User: The target is a bacterial PTS EIIA type-2 domain-containing protein: MRISELLHETTIKVGLDAKNKTTAIEELIDLLVEEHEISLADRGTVINTVLQREEMMSTGMEHGIAIPHGAVECVNDVVAALGISKGIDFESMDGEPAQIIVLLILPKDKYTAGVRTMAGITKLLTHDTLREKITNATDSMDVMAGIIEEEERQFLERN
The starting minibinder is: SRREEVLRRIKEILRELRRERSSVPPEILIAFIFAAPAVEDGDNSEVVEAFRELLEVIDNAEPDSMAVRYLRRQVRPFIRQLQ

The two are predicted to dock like this:
């Protein structure tokens, strides 16, 4: 599954207000609540699930990427939100702050799809040019366009 | 339990990789990290399938570093332990 199929301009936020991982995760979940991907009644459960998962093993990667996630009962399909920050400490493997934060919420029965989805998103974001486009984007449409262009490039190169 | 032992082992591996600042391709690392919660929360068949997908990600990685080979050797037994 491509990340561009999971994101909308309304679930991408250029310039997170959050200053730490807890508030970043809450802010991204609130985008999903505002867009009705997660009900307001389920908000607290989803936040707690993602925070507990993040506390167990940090999702801060290299290159300023973090991918907080949680498996829950209250969604039927994978849903995602993306936020851009000047830098938030996600205890990343390379010690660098996270600038691109992708939140993934999954149904508990889709762990197999989750592994491939997470690997695919992360591999996409290893391209320096895409990360530069995302971190320098002025709005969510710029972010979406960059992601779609890179996904198309990678698809054409494999064929 | 077998699940608790696998989860403990996964946490040890990740701690070692972080301490040594190992060069694992990010797509492998996040897939490994993502598969770990399935051990805690999923049913056995979903957990086994998640680790089989993890092995596929590892086997298709372009760099075959010492850390990647280490992770491959650690993951393969988990499938057997959880079946």
């Amino acid at each position: 599954m491509r990340i561009s199929e999971l994101l909308h301009e309304t679930t991408i936020k250029v310039g997170l207000d959050a200053k730490n991982k807890t508030t970043a995760i809450e802010e991204l979940i609130d985008l999903l609540v505002e867009e009705h991907e997660i009900s307001l009644a389920d908000r607290g459960t989803v936040i707690n699930t993602v925070l507990q998962r993040e506390e167990m093993m940090s999702t801060g990667m290299e290159h300023g990427i973090a991918i907080p996630h949680g498996a829950v009962e209250c969604v039927n399909d994978v849903v995602a939100a993306l936020g851009i920050s000047k830098g938030i400490d996600f205890e990343s493997m390379d010690g660098e702050p996270a600038q691109i934060i992708v939140l993934l919420i999954l149904p508990k029965d889709k762990y197999t799809a989750g592994v491939r989805t997470m690997a695919g998103i992360t591999k996409l974001l290893t391209h320096d040019t895409l990360r530069e486009k995302i971190t320098n984007a002025t709005d969510s449409m710029d972010v979406m366009a960059g992601i779609i262009e890179e996904e198309e490039r990678q698809f054409l190169e494999r064929n | 339990s077998r699940r608790e032992e696998v989860l403990r082992r996964i946490k040890e591996i990740l701690r070692e990789l972080r301490r040594e600042r190992s060069s694992v391709p990010p797509e492998i690392l996040i897939a490994f990290i993502f598969a770990a919660p399935a051990v805690e929360d999923g049913d056995n068949s979903e957990v086994v399938e998640a680790f089989r997908e993890l092995l596929e990600v590892i086997d298709n990685a372009e760099p075959d570093s010492m850390a990647v080979r280490y992770l491959r050797r650690q993951v393969r037994p988990f499938i057997r332990q959880l079946q």

Model: Every structure and binding effect here comes from computation rather than experiment.

User: Binder A50, in helix 3, rests against target Y111. How does A50V affect recognition?

Model: Predicted recognition suffers, so the starting design remains the baseline. The variant has no reliable placement; perhaps branched valine crowds this spot.

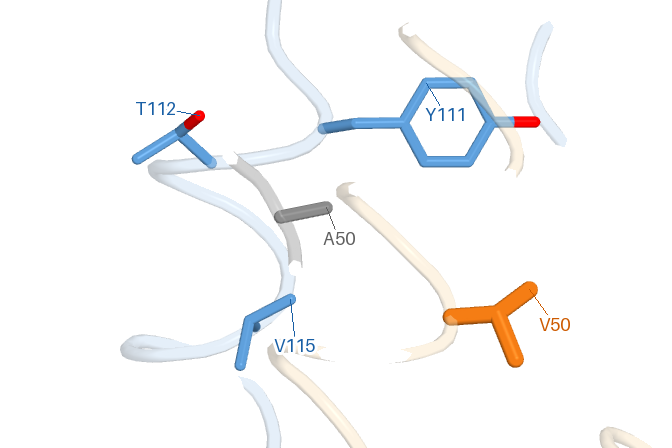
A50V overlaid on the earlier pose near target Y111, T112 and V115, with the old side chain gray, the new orange and target residues blue. The close-ups each come from a single predicted structure, whose polar contacts are dashed; a bond that most other predictions lack is treated as absent in the text.

User: Binder E53 touches target T112 and V115 and salt-bridges R116. Is E53D tighter, looser or the same?

Model: Predicted tighter, and it becomes the baseline. D53 keeps V115 and the salt bridge, and binder E56 now pairs with R116 too. The shorter acid may let helix 3 settle closer.

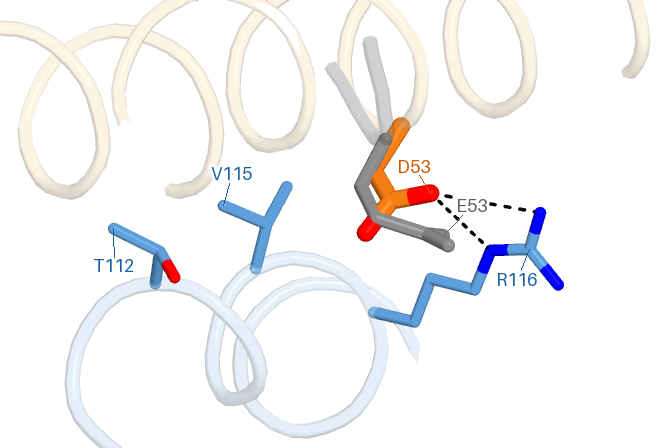
E53D with target T112, V115 and R116.

User: In helix 2, binder E27 lies against target A119, T122 and K123, while A31 grazes V115 and A119. Does E27H with A31G hurt or help?

Model: It is predicted to hurt badly and is dropped. No dependable pose emerges, so contacts cannot explain the result.

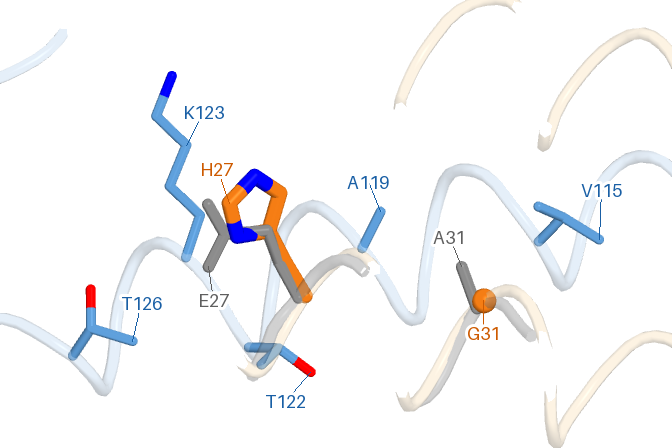
E27H and A31G with target V115, A119, T122, K123 and T126.

User: Binder A36 touches target M57. What does A36L do to recognition?

Model: Modelled recognition declines, so the baseline stands. Leucine also reaches target M56, but binder I30 leaves target T59. The added bulk may shift helix 2.

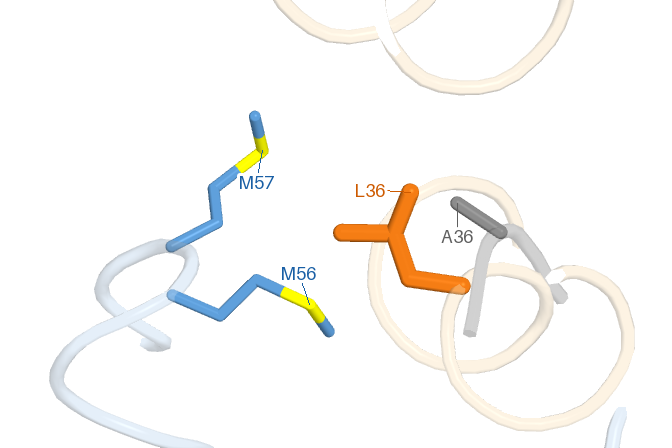
A36L with target M56 and M57.

User: Binder F34 nestles among target H69, L106, Y111, G114, V115 and M118, and P37 meets R53 and M56. Your verdict on F34A with P37S?

Model: Looser in the prediction, and neither is kept. S37 hydrogen-bonds to target R53, while A34 retains only V115 and a backbone bond to Y111. Lost packing may matter here, but the mutations' effects cannot be separated.

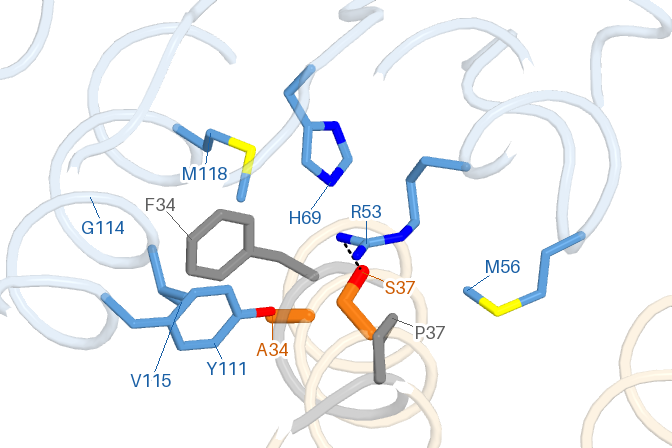
F34A and P37S with target R53, H69, Y111, V115 and M118.

User: Binder L14, in helix 1, and A36 both touch target M57. Does L14P with A36V help or hurt?

Model: Neither, by the prediction, so the baseline holds. P14 still meets M57 and V36 adds target M56. Proline usually strains a helix, so opposing effects could be cancelling.

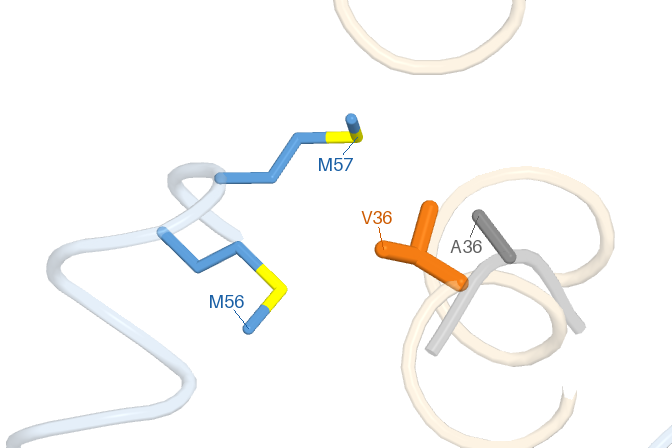
A36V with target M56 and M57.

User: Binder P37 contacts target R53 and M56, and A38 contacts Y111. How does recognition respond to P37S with A38V?

Model: Predicted recognition improves, and both join the baseline. S37 keeps R53 and makes a backbone hydrogen bond to Y111, which V38 also touches. Replacing proline may relax the helix, while valine offers the ring more nonpolar surface.

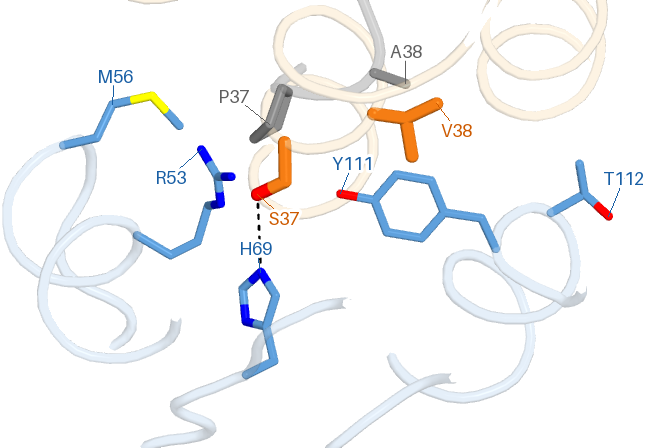
P37S and A38V with target R53, M56, H69, Y111 and T112.

User: Binder loop residue R21 has no lasting target contact, A31 skims target V115 and A119, and S37 meets R53 and Y111. Tighter or looser with R21M, A31G and S37K?

Model: Much looser, as modelled, and all are discarded. M21 finds target M93, and K37 hydrogen-bonds to the backbone of R53 and M57. Lysine's charge beside R53 might outweigh those gains, though no mutation is isolated.

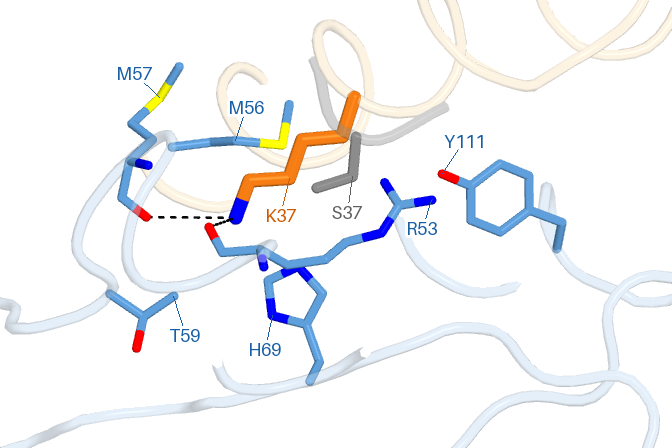
S37K with target R53, M57, H69 and Y111.

User: Binder S37 has those same partners, and V57 touches target A119. Does S37Q with V57Y hurt or help?

Model: It is expected to hurt greatly, leaving the baseline unchanged. Q37 keeps R53 but loses the Y111 bond, and Y57 finds no additional partner. Either site may lack room.

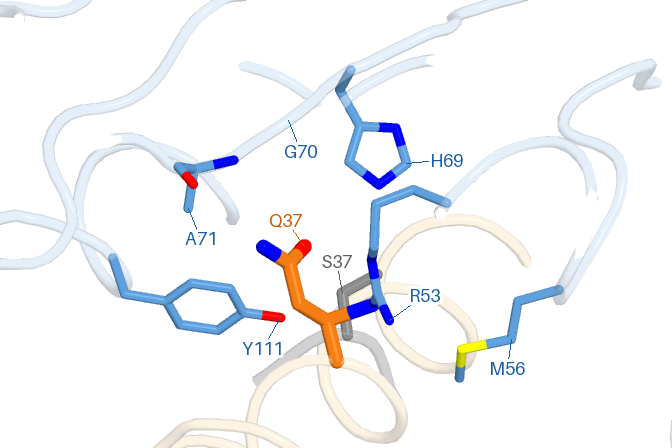
S37Q with target R53, H69 and Y111.

User: Binder L14 touches target M57, P26 touches T126, and E27 touches A119 and K123. What happens to recognition with L14I, P26E and E27R?

Model: Computed recognition falls sharply, and the set is dropped. The pose is uncertain; repulsion between binder R27 and target K123 is one possible cause.

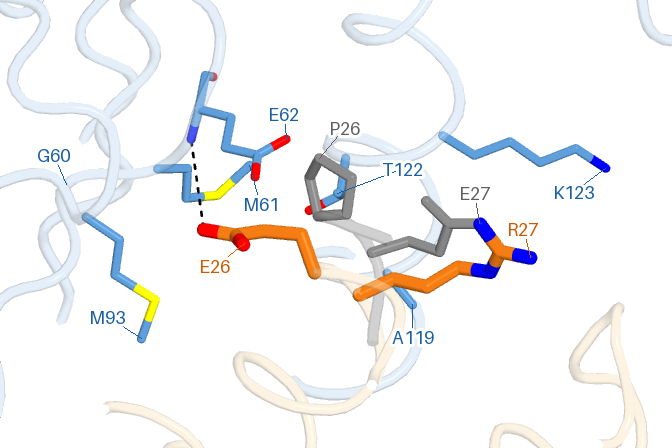
P26E and E27R with target M61, E62, A119, T122 and K123.

User: Binder F34 occupies the patch around target Y111, V115 and M118, and A50 brushes V115. What is the verdict on F34R with A50Y?

Model: Far looser by prediction, so neither stays. No convincing complex forms. Arginine would put charge into a largely nonpolar patch, and tyrosine may overfill alanine's space.

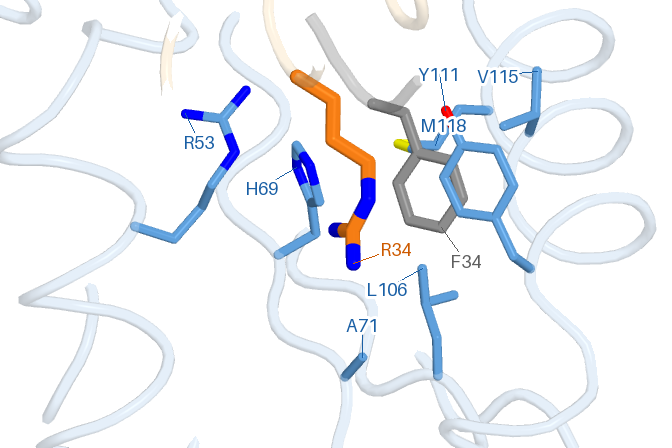
F34R with target H69, L106, Y111, V115 and M118.

User: Binder E49 rests on target T112, and L54 only just reaches V115. Does E49Y with L54Y help or hurt?

Model: The prediction is that it hurts severely, so the baseline remains. The binder cannot be placed with confidence. The rings might disrupt helix 3's fit against the target or its own core.

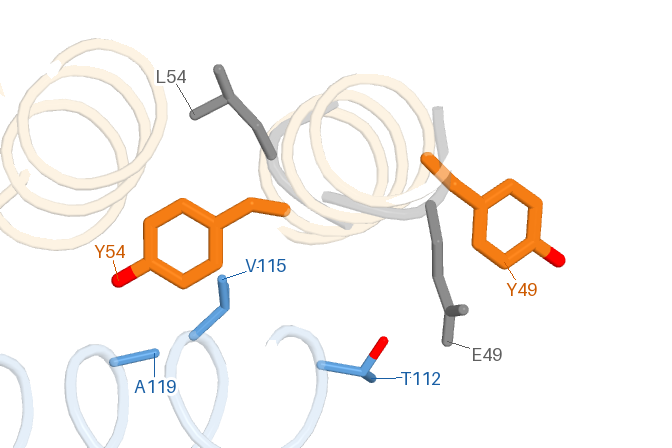
E49Y and L54Y with target T112, V115 and A119.

User: Binder E27 contacts target A119 and K123, and I33 contacts T59. How is recognition affected by E27Y with I33Y?

Model: Predicted recognition suffers heavily, and both are set aside. Y27 adds target T122, while Y33 adds M57, H69 and a bond to R53's backbone. However, binder R18 loses target M93 and A36 loses M57, suggesting the rings displace neighbouring contacts.

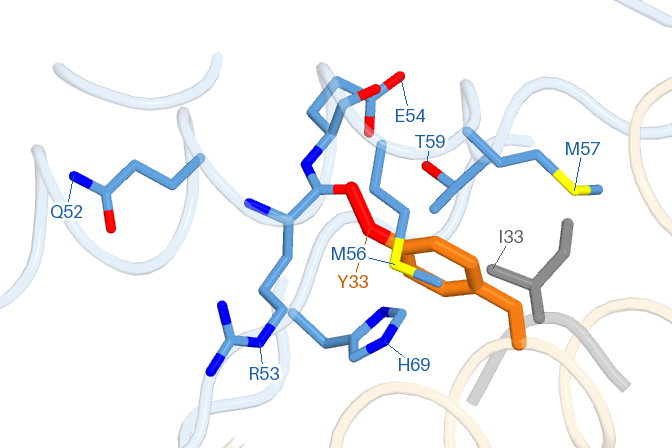
I33Y with target R53, M57, T59 and H69.

User: Binder K11, A36 and V38 lie against target M56, M57 and Y111 respectively. Tighter, looser or the same with K11M, A36M and V38T?

Model: Computed binding is far looser, and none carries forward. Without a trustworthy pose the cause is unclear, though methionine at 36 could be too bulky, as leucine may have been.

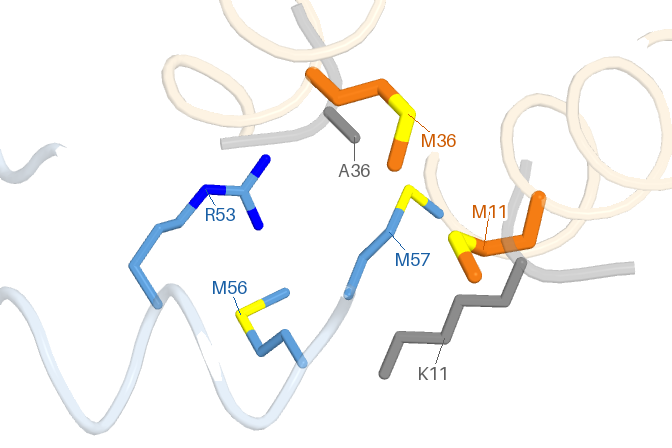
K11M and A36M with target R53, M56 and M57.

User: Binder E27 still touches target A119 and K123, and A31 grazes V115 and A119. On the present baseline, does E27H with A31G hurt or help?

Model: It helps in this prediction, and both are adopted. H27 spans target A119, T122 and K123, G31 skims V115, and binder S23 hydrogen-bonds to target E62. This pair fared badly before S37 and V38 were present, so its effect appears to depend on the rest of helix 2.

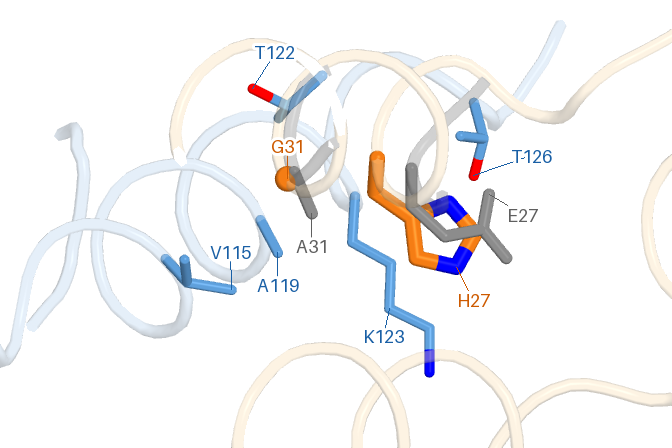
E27H and A31G with target V115, A119, T122, K123 and T126.

User: Binder I30 contacts target M61, I67, M118 and T122, F34 sits in the patch around Y111, and E46 touches T112. What do I30A, F34A and E46Q do to recognition?

Model: Modelled recognition improves, and all enter the baseline. A30 keeps M61, M118 and T122, A34 keeps V115 and M118, and Q46 hydrogen-bonds to target K108's backbone. Binder I33 and S37 gain bonds to target R53 and H69 respectively. Smaller side chains may let helix 2 sit closer, although no single mutation can take the credit.

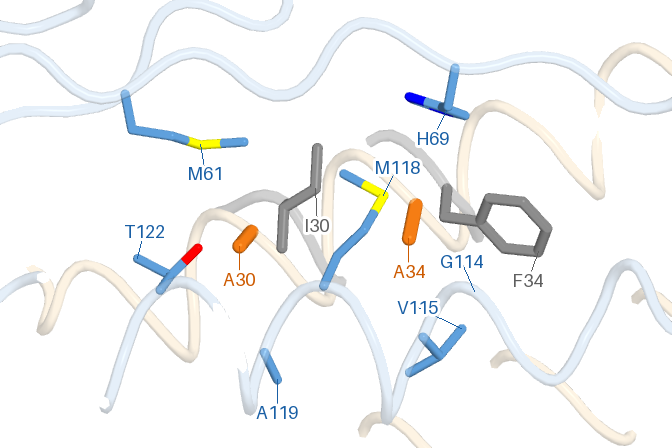
I30A and F34A with target M61, H69, V115, M118 and T122.

User: Binder E49 touches and hydrogen-bonds to target T112. Your verdict on E49D?

Model: Predicted about the same, and E49 stays. The shorter aspartate hardly reaches T112, suggesting that bond contributes little.

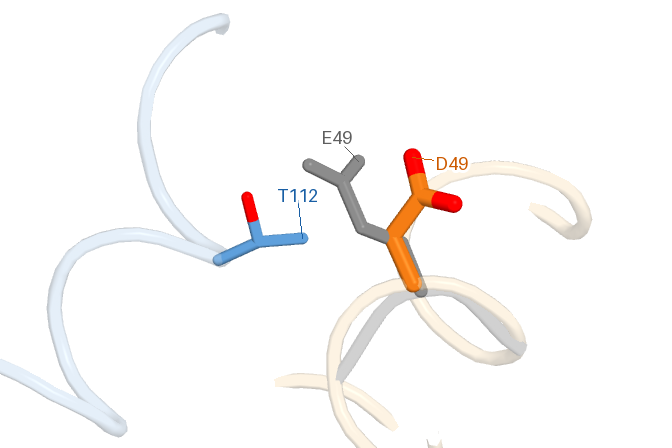
E49D with target T112.

User: Which design comes out best, and what does this target want?

Model: The best carries E27H, I30A, A31G, F34A, P37S, A38V, E46Q and E53D, with a confident modelled interface and far better predicted binding than the start: SRREEVLRRIKEILRELRRERSSVPPHILAGFIAAASVVEDGDNSQVVEAFRDLLEVIDNAEPDSMAVRYLRRQVRPFIRQLQ

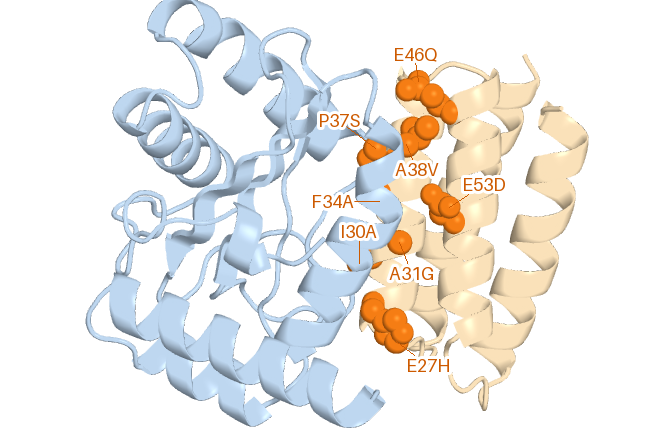
The final complex, with the target pale blue, the binder pale orange and changed side chains as orange spheres.

The predictions favor a compact helix 2 face: alanines at binder 30 and 34 against target M61, V115 and M118, alanine at 36 by M57, serine at 37 bonding to R53 and H69, and valine at 38 on Y111. Histidine at 27 with glycine at 31 suits the surface around target A119, but was favored only once S37 and V38 were in place.

On helix 3, they favor aspartate at 53, joined by E56, against target R116, and glutamine at 46 near K108. Helix 1 covers target M56 and M57, with binder R18 bonding to the backbone of E91 and S92, although R18 was never varied.

They disfavor valine at binder 50 and leucine at 36. Combinations with tyrosine substitutions, arginine at 27 or 34, or long side chains at 37 also fare poorly, though individual blame is uncertain. Overall, the predictions favor close fit and well-placed polar groups over added bulk.